Changing a nanobody against a bacterial C_GCAxxG_C_C family protein

The target was a bacterial protein of the C_GCAxxG_C_C family, possibly a single domain of it. Its site combined helical surface with neighbouring loops and was rich in charged side chains. Nothing here was measured: every structure and every effect on binding is a computed prediction.

Target sequence: MESRVEQAIERHKRGFNCAQAVACTYCDLAGVSEDVMFRMMEGFGAGMGAMECTCGAVSGAVAVAGMKNSNGRDLANSKGKTYQLSRKITNEFREKNGSTVCKDLKGVETKQVLRSCDGCIADAAELVEKILFTQE

Starting nanobody: QVQLQESGGGLVQAGGSLRLSCAASGSTSSLVAMGWYRQAPGKQRELVAHSFIGGITIYADSVKGRFTISRDNAKNTVYLQMNSLKPEDTAVYYCNARDNGEYYTRKDYWGQGTQVTVSS

Predicted complex (target, then binder):
């Protein structure tokens, strides 16, 4: 597929938070309307509101993994494979940036940014494409 | 530009120890991480350990508890203490330094590599 990383960054510039920017950019491929995804992911921004939890860009990528891979509530047998995808996304993000935790990435306590917000979005979007939507 | 100089590799018997060092020179003020990757013949380069700004360290699962990364910021030098070495640790070890720009750019600098050989 053509890369959508720049589209994710453009969404962020329009006022989407990091989770919305990543997740909404792939919502069509995940079978979710953009408005539903936008509303669902809003609470995941800023590391779930106070920067102490998971980076919103990572949460958005993981949400796409769930929407793409889940067999749905009537065939509740897909969580193991979905967890494998989520773990691959989070582990590769951590290898690139040192942490998946919002405050670490933004340098709240250290005063040194590990990765910018746009960098986190770009990294997470690349992982969505590589892990969820690339055919070799 | 950033230049990286590794040292400390060599031949050691299984169960032994080695200490690698990597000194960075040049435009080092923007580096966010320094660390080590390794590559065995016929395999892909893999993470061993990285030290990020803010005291954050990450290790490959295969080396946790045996290897320790440390940093001397005054010398722009990172060290890898490798204990309880196994033949599976045999590889060329590459120093890496990482610059994450404000936007979404990323630049990695690599050393020339140092051979570590662990004999049975």
């Amino acid at each position: 597929m053509e890369s959508r990383v720049e589209q994710a960054i453009e969404r962020h510039k329009r006022g989407f938070n990091c989770a919305q920017a990543v997740a909404c950019t792939y919502c069509d491929l995940a079978g979710v309307s953009e408005d539903v995804m936008f509303r669902m992911m809003e609470g995941f921004g800023a590391g779930m509101g106070a920067m102490e939890c998971t980076c919103g860009a990572v949460s958005g990528a993981v949400a796409v993994a769930g929407m793409k891979n889940s067999n749905g509530r009537d065939l509740a047998n897909s969580k193991g494979k979905t967890y494998q995808l989520s773990r691959k996304i989070t582990n590769e993000f951590r290898e690139k940036n040192g942490s998946t935790v919002c405050k670490d990435l933004k340098g709240v306590e250290t005063k040194q940014v590990l990765r910018s917000c746009d960098g986190c979005i770009a990294d997470a979007a690349e992982l969505v494409e590589k892990i969820l939507f690339t055919q070799e | 530009q950033v230049q990286l100089q590794e040292s400390g590799g060599g031949l050691v018997q299984a169960g032994g120890s080695l200490r690698l060092s990597c000194a960075a020179s040049g435009s080092t003020s923007s580096l966010v991480a320094m660390g080590w990757y390794r590559q065995a013949p016929g395999k892909q380069r893999e993470l061993v350990a990285h030290s990020f700004i803010g005291g954050i360290t990450i290790y490959a699962d295969s080396v946790k508890g045996r290897f320790t990364i440390s940093r001397d910021n005054a010398k722009n030098t990172v060290y890898l203490q490798m204990n309880s070495l196994k033949p599976e640790d045999t590889a060329v070890y590459y120093c890496n330094a990482r610059d994450n720009g404000e936007y979404y750019t990323r630049k990695d600098y690599w050393g020339q590599g140092t051979q570590v050989t662990v004999s049975s």

Numbering runs sequentially along each chain, with no antibody scheme. The nanobody's CDR2 lay over the target's Arg94 to Gly98 stretch and reached Gln112 and Leu114. CDR3 ran along target Leu114 to Ser116 and onto the helix bearing Asp118 and Asp123. Each round changed the best binder so far, called the working design.

Round 1. With Ile53Met and Glu102His, predicted binding held steady, and neither change was kept. In CDR2, Ile53 had rested against target Gln112 and Leu114, whereas methionine met only Gln112. CDR3 position 102 had no stable partner as either residue. The touch on Leu114 therefore looked dispensable.

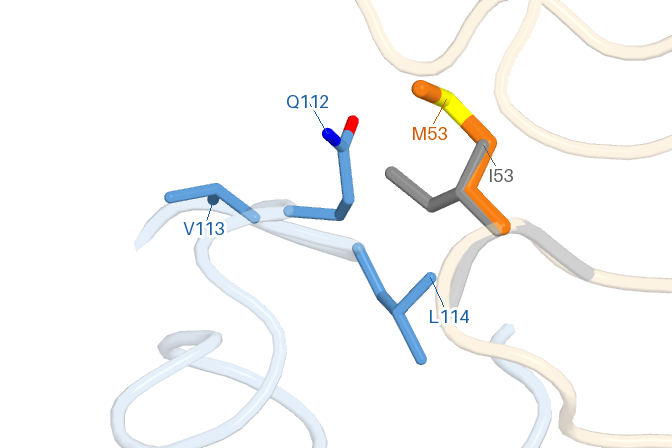
Ile53Met beside target Gln112, Val113 and Leu114, with the old side chain gray, the new one orange and target residues blue. Only one of the repeated predictions is pictured each time, with dashes for its possible hydrogen bonds; the description keeps to bonds found in a majority of the models.

Round 2. Phe52Tyr with Ile58Ser was predicted to bind far more weakly than the working design. The binder's Phe52 had covered target Lys96, Asn97, Gly98 and Leu114, and its Ile58 had lain against target Arg94, Glu95 and Gly98. The variant could not be placed reliably. Both changes put hydroxyls into a nonpolar CDR2 patch, where shedding water may be costly, but either could have been responsible.

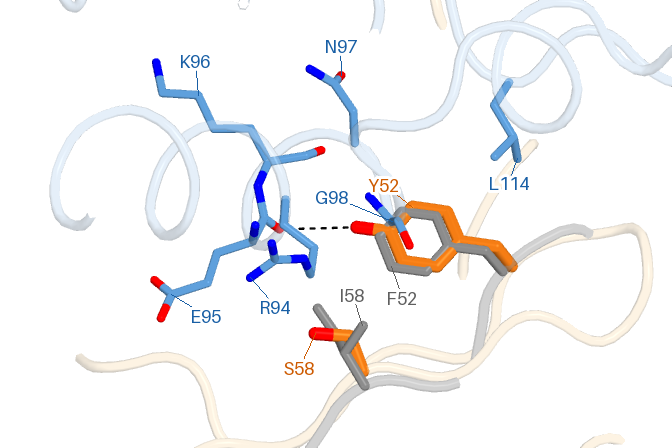
Phe52Tyr and Ile58Ser with target Arg94 to Gly98 and Leu114.

Round 3. The binder carrying Phe52Trp alone outperformed the working design in predicted binding and replaced it. Tryptophan met the same target residues as phenylalanine, and its broader ring probably covered them more fully. In CDR3, Asn100 gained hydrogen bonds to target Asn97 and Arg115, and Tyr103 paired backbones with target Gly119. These gains evidently outweighed the binder's loss of Ile56 packing against target Gly98 and of Arg106's bond to the target Lys96 backbone.

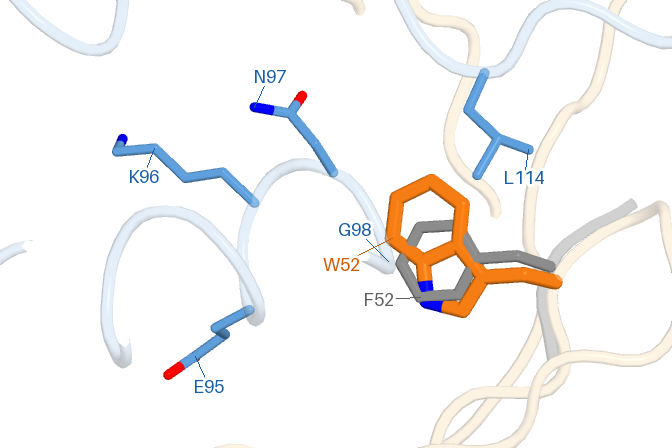
Phe52Trp with target Glu95 to Gly98 and Leu114.

Round 4. After Asn100Tyr and Thr105Asp, computed affinity fell sharply. The binder's Asn100 had bridged the site, hydrogen bonding to target Asn97, the Leu114 backbone and Arg115, while its Thr105 also held Arg115 through the backbone. No convincing complex emerged. A bulky ring seemed ill suited to replace a small amide there, though the new aspartate may have contributed.

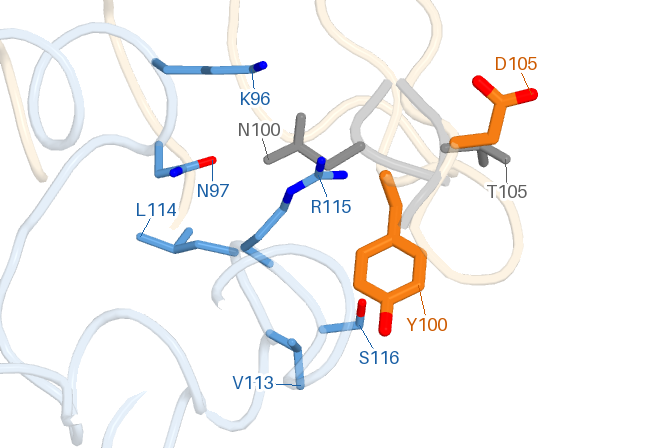
Asn100Tyr and Thr105Asp with target Lys96, Asn97 and Val113 to Ser116.

Round 5. With Gly54Asp, predicted binding weakened greatly. This CDR2 glycine had only grazed target Thr110 and Gln112, yet the variant found no dependable binding position. Such faint contacts did not explain the loss. There may have been no room for a side chain, or the loop may have needed a backbone shape that glycine adopts most easily.

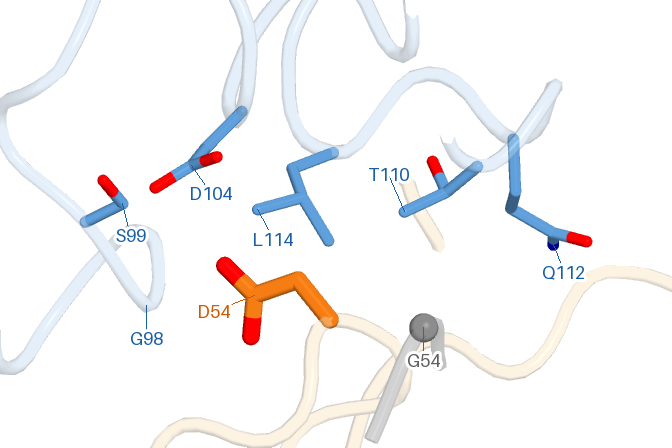
Gly54Asp with target Gly98, Ser99, Asp104, Thr110, Gln112 and Leu114.

Round 6. Following Arg106Pro, modelled affinity decreased steeply. The CDR3 arginine had formed a salt bridge with target Asp123 and a hydrogen bond with Asn97, despite the nearby positive charges of target Lys96 and Arg115. Proline could supply neither interaction and may also have distorted the loop. The docking became uncertain.

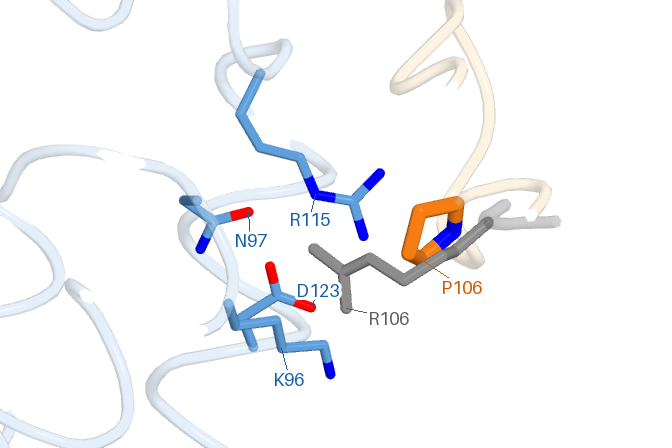
Arg106Pro with target Lys96, Asn97, Arg115 and Asp123.

Round 7. Ile56Gln with Asn100Tyr registered as a probable large loss of affinity. In CDR2, Ile56 had leaned on target Asp104, but the variant gave no trustworthy arrangement in which to examine glutamine. Tyrosine again removed the bridging amide at binder position 100. As the change shared with round 4, it was the likelier cause, although it was never tried alone.

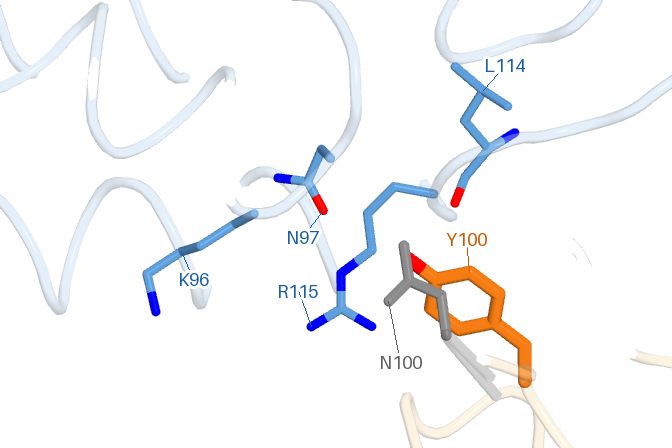
Asn100Tyr laid onto the earlier design's pose, with target Lys96, Asn97, Leu114 and Arg115.

Round 8. Set against the working design, the Ile53Thr and Tyr104Thr variant was superior in predicted binding, and both changes were carried forward. The binder's Thr53 kept target Gln112 and let go of Leu114. Its Thr104 gave up tyrosine's hydrogen bond to target Glu6 but retained the backbone bond to Arg115 and the packing against Asp118 and Ala122. Binder Tyr103 now touched target Asp118, and binder Arg106 settled against target Lys96. A smaller residue at 104 may have let CDR3 seat better, but the pairing left the credit open.

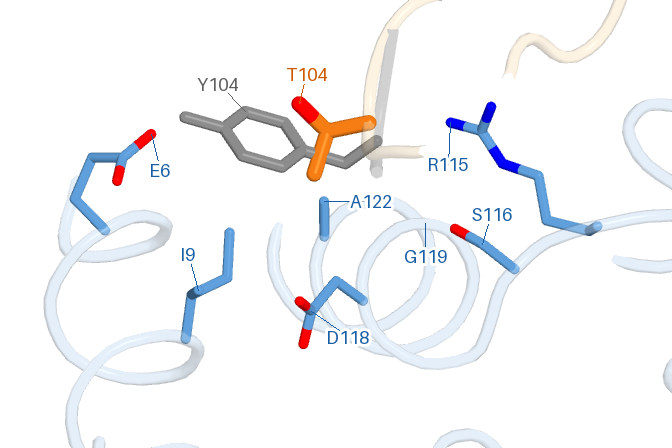
Tyr104Thr with target Glu6, Ile9, Arg115, Ser116, Asp118, Gly119 and Ala122.

Round 9. The binder carrying Thr53Leu and Arg106Gln underperformed the working design in predicted binding. Leucine met target Gln112 just as threonine had. Glutamine escaped the like-charge repulsion and hydrogen bonded to target Lys96 and Asn97, but forfeited the Asp123 salt bridge. Binder Thr104 gained contact with target Gly119, while binder Asn100 lost its backbone bond to target Arg115. The salt bridge was probably worth more than the neutral bonds that replaced it.

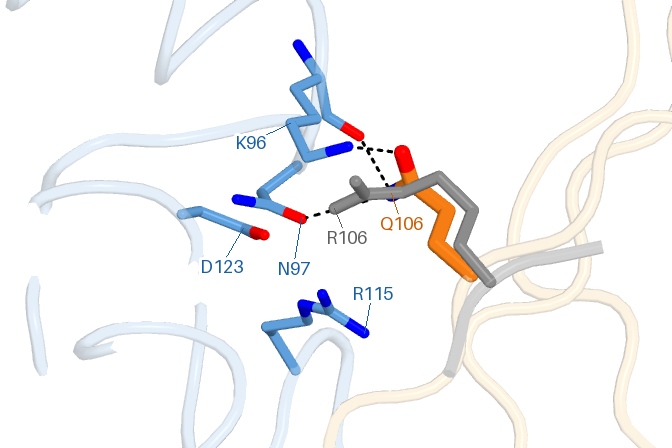
Arg106Gln with target Lys96, Asn97, Arg115 and Asp123.

Round 10. After Arg98Ser and Asn100Thr, computed affinity dropped far below that of the working design. The binder's Arg98, in CDR3, had hydrogen bonded to the backbone of target Glu95 and Lys96, and the short serine made no lasting contact. Binder Thr100 still bonded to the target Leu114 backbone and lay against Arg115, but lost the bonds to Asn97 and Arg115. A new bond from binder Arg106 to the target Lys96 backbone did not compensate. Both changes loosened the hold on the same target helix, so both may have mattered.

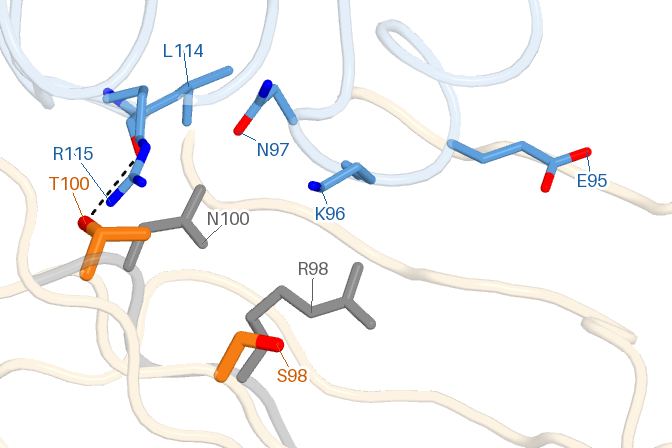
Asn100Thr and Arg98Ser with target Glu95 to Asn97, Leu114 and Arg115.

Round 11. With Thr53Ile and Thr105Ser, predicted binding was essentially unchanged, and the working design stood. Isoleucine recovered the contact with target Leu114 to no apparent benefit, hinting that the gain in round 8 owed more to Tyr104Thr. Serine preserved the bond to target Arg115, as expected for an interaction made by the binder's backbone.

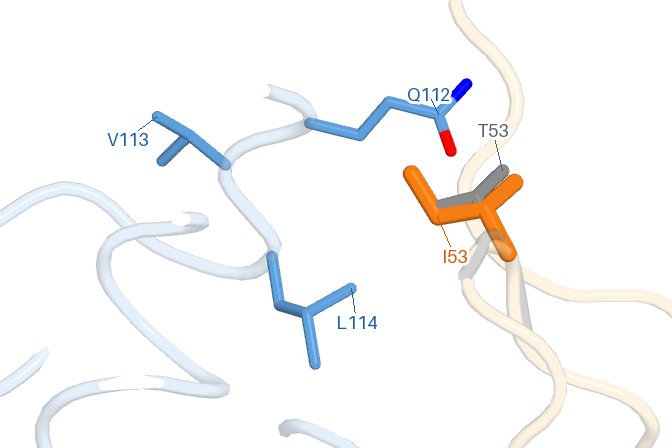
Thr53Ile with target Gln112, Val113 and Leu114.

Round 12. Following Trp52Tyr and Thr104Gly, modelled affinity decreased heavily. No credible complex was obtained. Tyrosine offered less ring surface to target Lys96 to Gly98 and Leu114, while glycine removed the side chain facing target Asp118 and Ala122 and probably loosened CDR3. Tyrosine at binder position 52 had now accompanied a large loss twice, though always alongside another change.

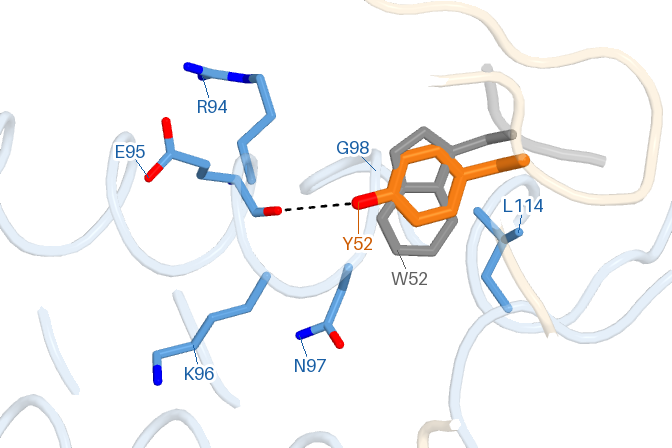
Trp52Tyr with target Arg94 to Gly98 and Leu114.

Round 13. Asn100Asp with Arg106Ser pointed to a severe loss of predicted affinity. The model could not settle on a binding position. Aspartate has asparagine's shape but lacks the amide that can donate a hydrogen bond to the target Leu114 backbone, and serine could not replace the salt bridge to target Asp123. Either defect might have sufficed.

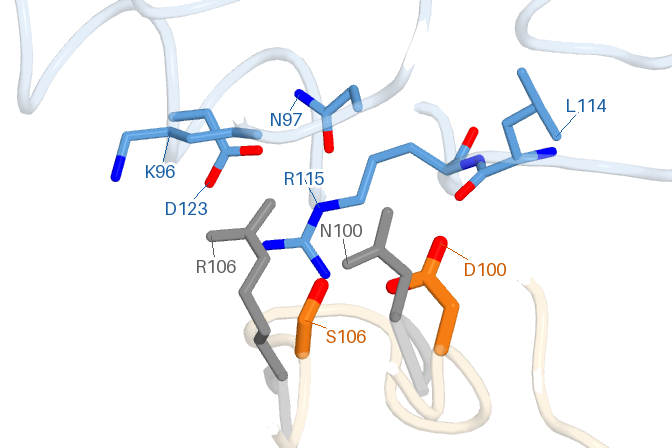
Asn100Asp and Arg106Ser laid onto the earlier design's pose, with target Lys96, Asn97, Leu114, Arg115 and Asp123.

Round 14. The Ile58Leu and Tyr103Gln variant proved superior in computed binding and became the working design. Leucine lay against target Arg94 and Gly98 as isoleucine had. Glutamine lost the ring's contact with target Asp118 but kept the backbone bonds to Ser116 and Gly119. The contacts did not explain the gain or assign it to either change, though they suggested that binder position 103 worked mainly through its backbone.

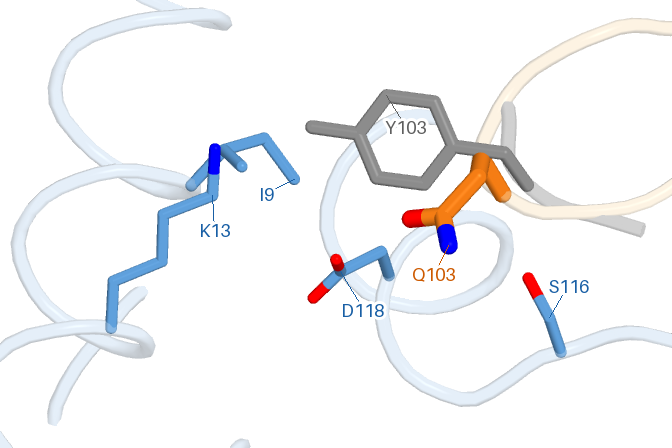
Tyr103Gln with target Ile9, Lys13, Ser116 and Asp118.

Round 15. The binder carrying Gly54Leu and Arg106Gln fell far short of the working design in predicted binding. Leucine added bulk near target Thr110 and Gln112, and glutamine removed the charge facing target Asp123. This variant had no reliable placement, whereas the one with binder Gln106 in round 9 had still docked, so losing the glycine probably added to the damage.

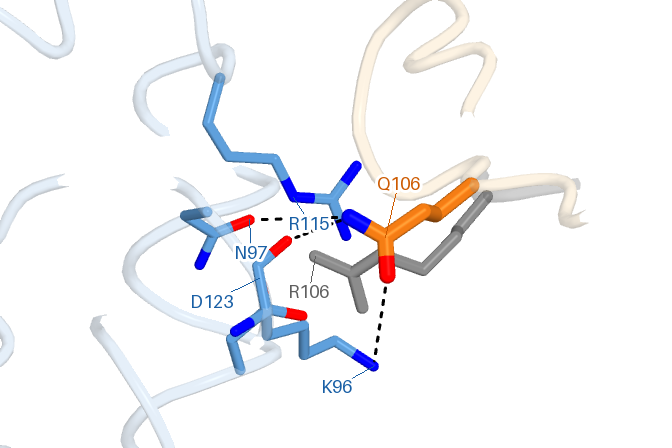
Arg106Gln with target Lys96, Asn97, Arg115 and Asp123.

Round 16. After Gly54Lys and Arg106Trp, modelled affinity was much lower. Again the complex was poorly defined. Tryptophan put a large neutral ring where arginine had paired with target Asp123. Acidic, nonpolar and basic replacements for binder Gly54 had now all accompanied large losses, suggesting a problem of space or backbone shape rather than charge, although only aspartate was tried alone.

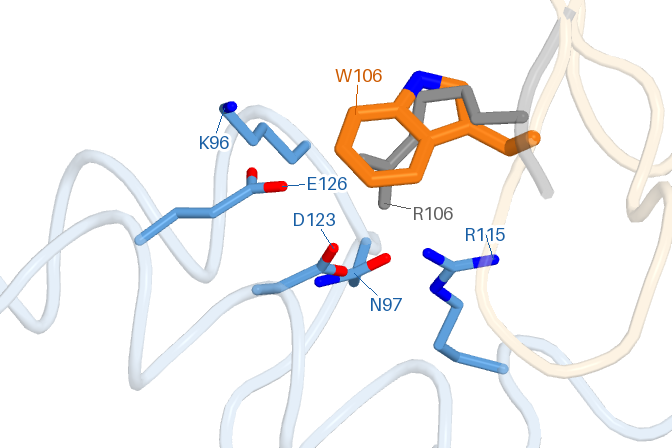
Arg106Trp with target Lys96, Asn97, Arg115, Asp123 and Glu126.

Round 17. With Arg98Lys, predicted binding weakened drastically. Lysine kept the charge but only brushed target Glu95 and Lys96, losing the bonds to their backbone. Binder Arg106 picked up a bond to the target Lys96 backbone and packed against Arg115, without rescuing the result. Arginine's reach and flat guanidinium group, able to donate to neighbouring carbonyls at once, seemed to matter more than charge alone.

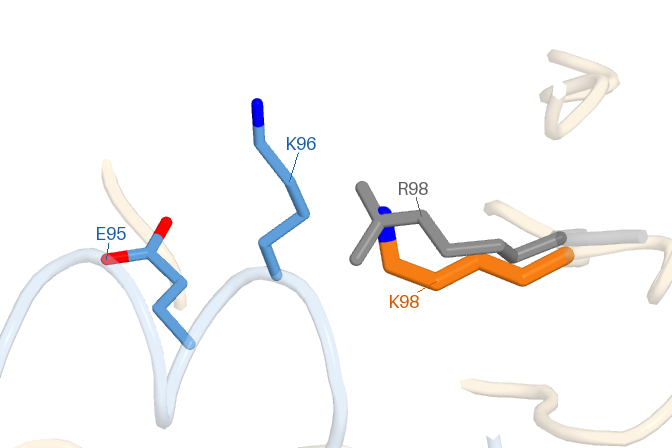
Arg98Lys with target Glu95 and Lys96.

The best design overall came from round 14 and carried Phe52Trp, Ile53Thr, Ile58Leu, Tyr103Gln and Tyr104Thr. It was predicted to bind far better than the starting nanobody, with a confidently modelled interface in which its framework residues Tyr37 and Leu47 also met target Glu95.

Final nanobody: QVQLQESGGGLVQAGGSLRLSCAASGSTSSLVAMGWYRQAPGKQRELVAHSWTGGITLYADSVKGRFTISRDNAKNTVYLQMNSLKPEDTAVYYCNARDNGEQTTRKDYWGQGTQVTVSS

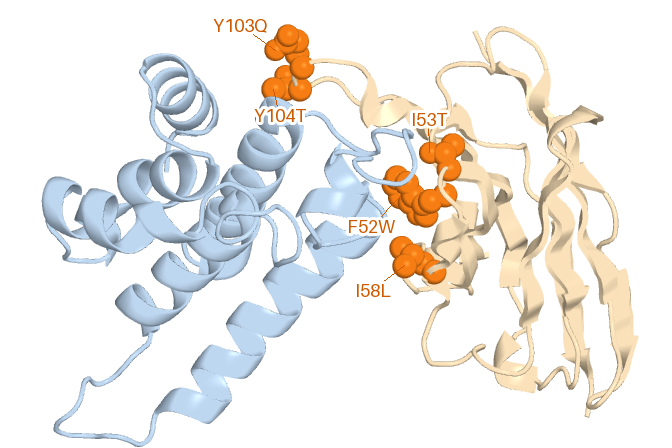
The whole final complex, with the target pale blue, the binder pale orange and side chains that differ from the start as orange spheres.

In CDR2, the predictions favored tryptophan at binder position 52, spread over target Lys96 to Gly98 and Leu114, with glycine at 54 and nonpolar side chains at 56 and 58. In CDR3, they favored arginine at 98 for the target's Glu95 and Lys96 backbone, asparagine at 100 to link target Asn97 with Leu114 and Arg115, and arginine at 106 for target Asp123. Binder positions 103 to 105 held target Arg115, Ser116 and Gly119 through backbone bonds and needed no aromatic rings, with glutamine, threonine and threonine serving well. Binder positions 53 and 102 appeared tolerant. The predictions argued against any side chain at 54, against replacing either arginine (even with lysine at 98) and, on evidence from paired changes only, against tyrosine at 52 or giving up the amide at 100.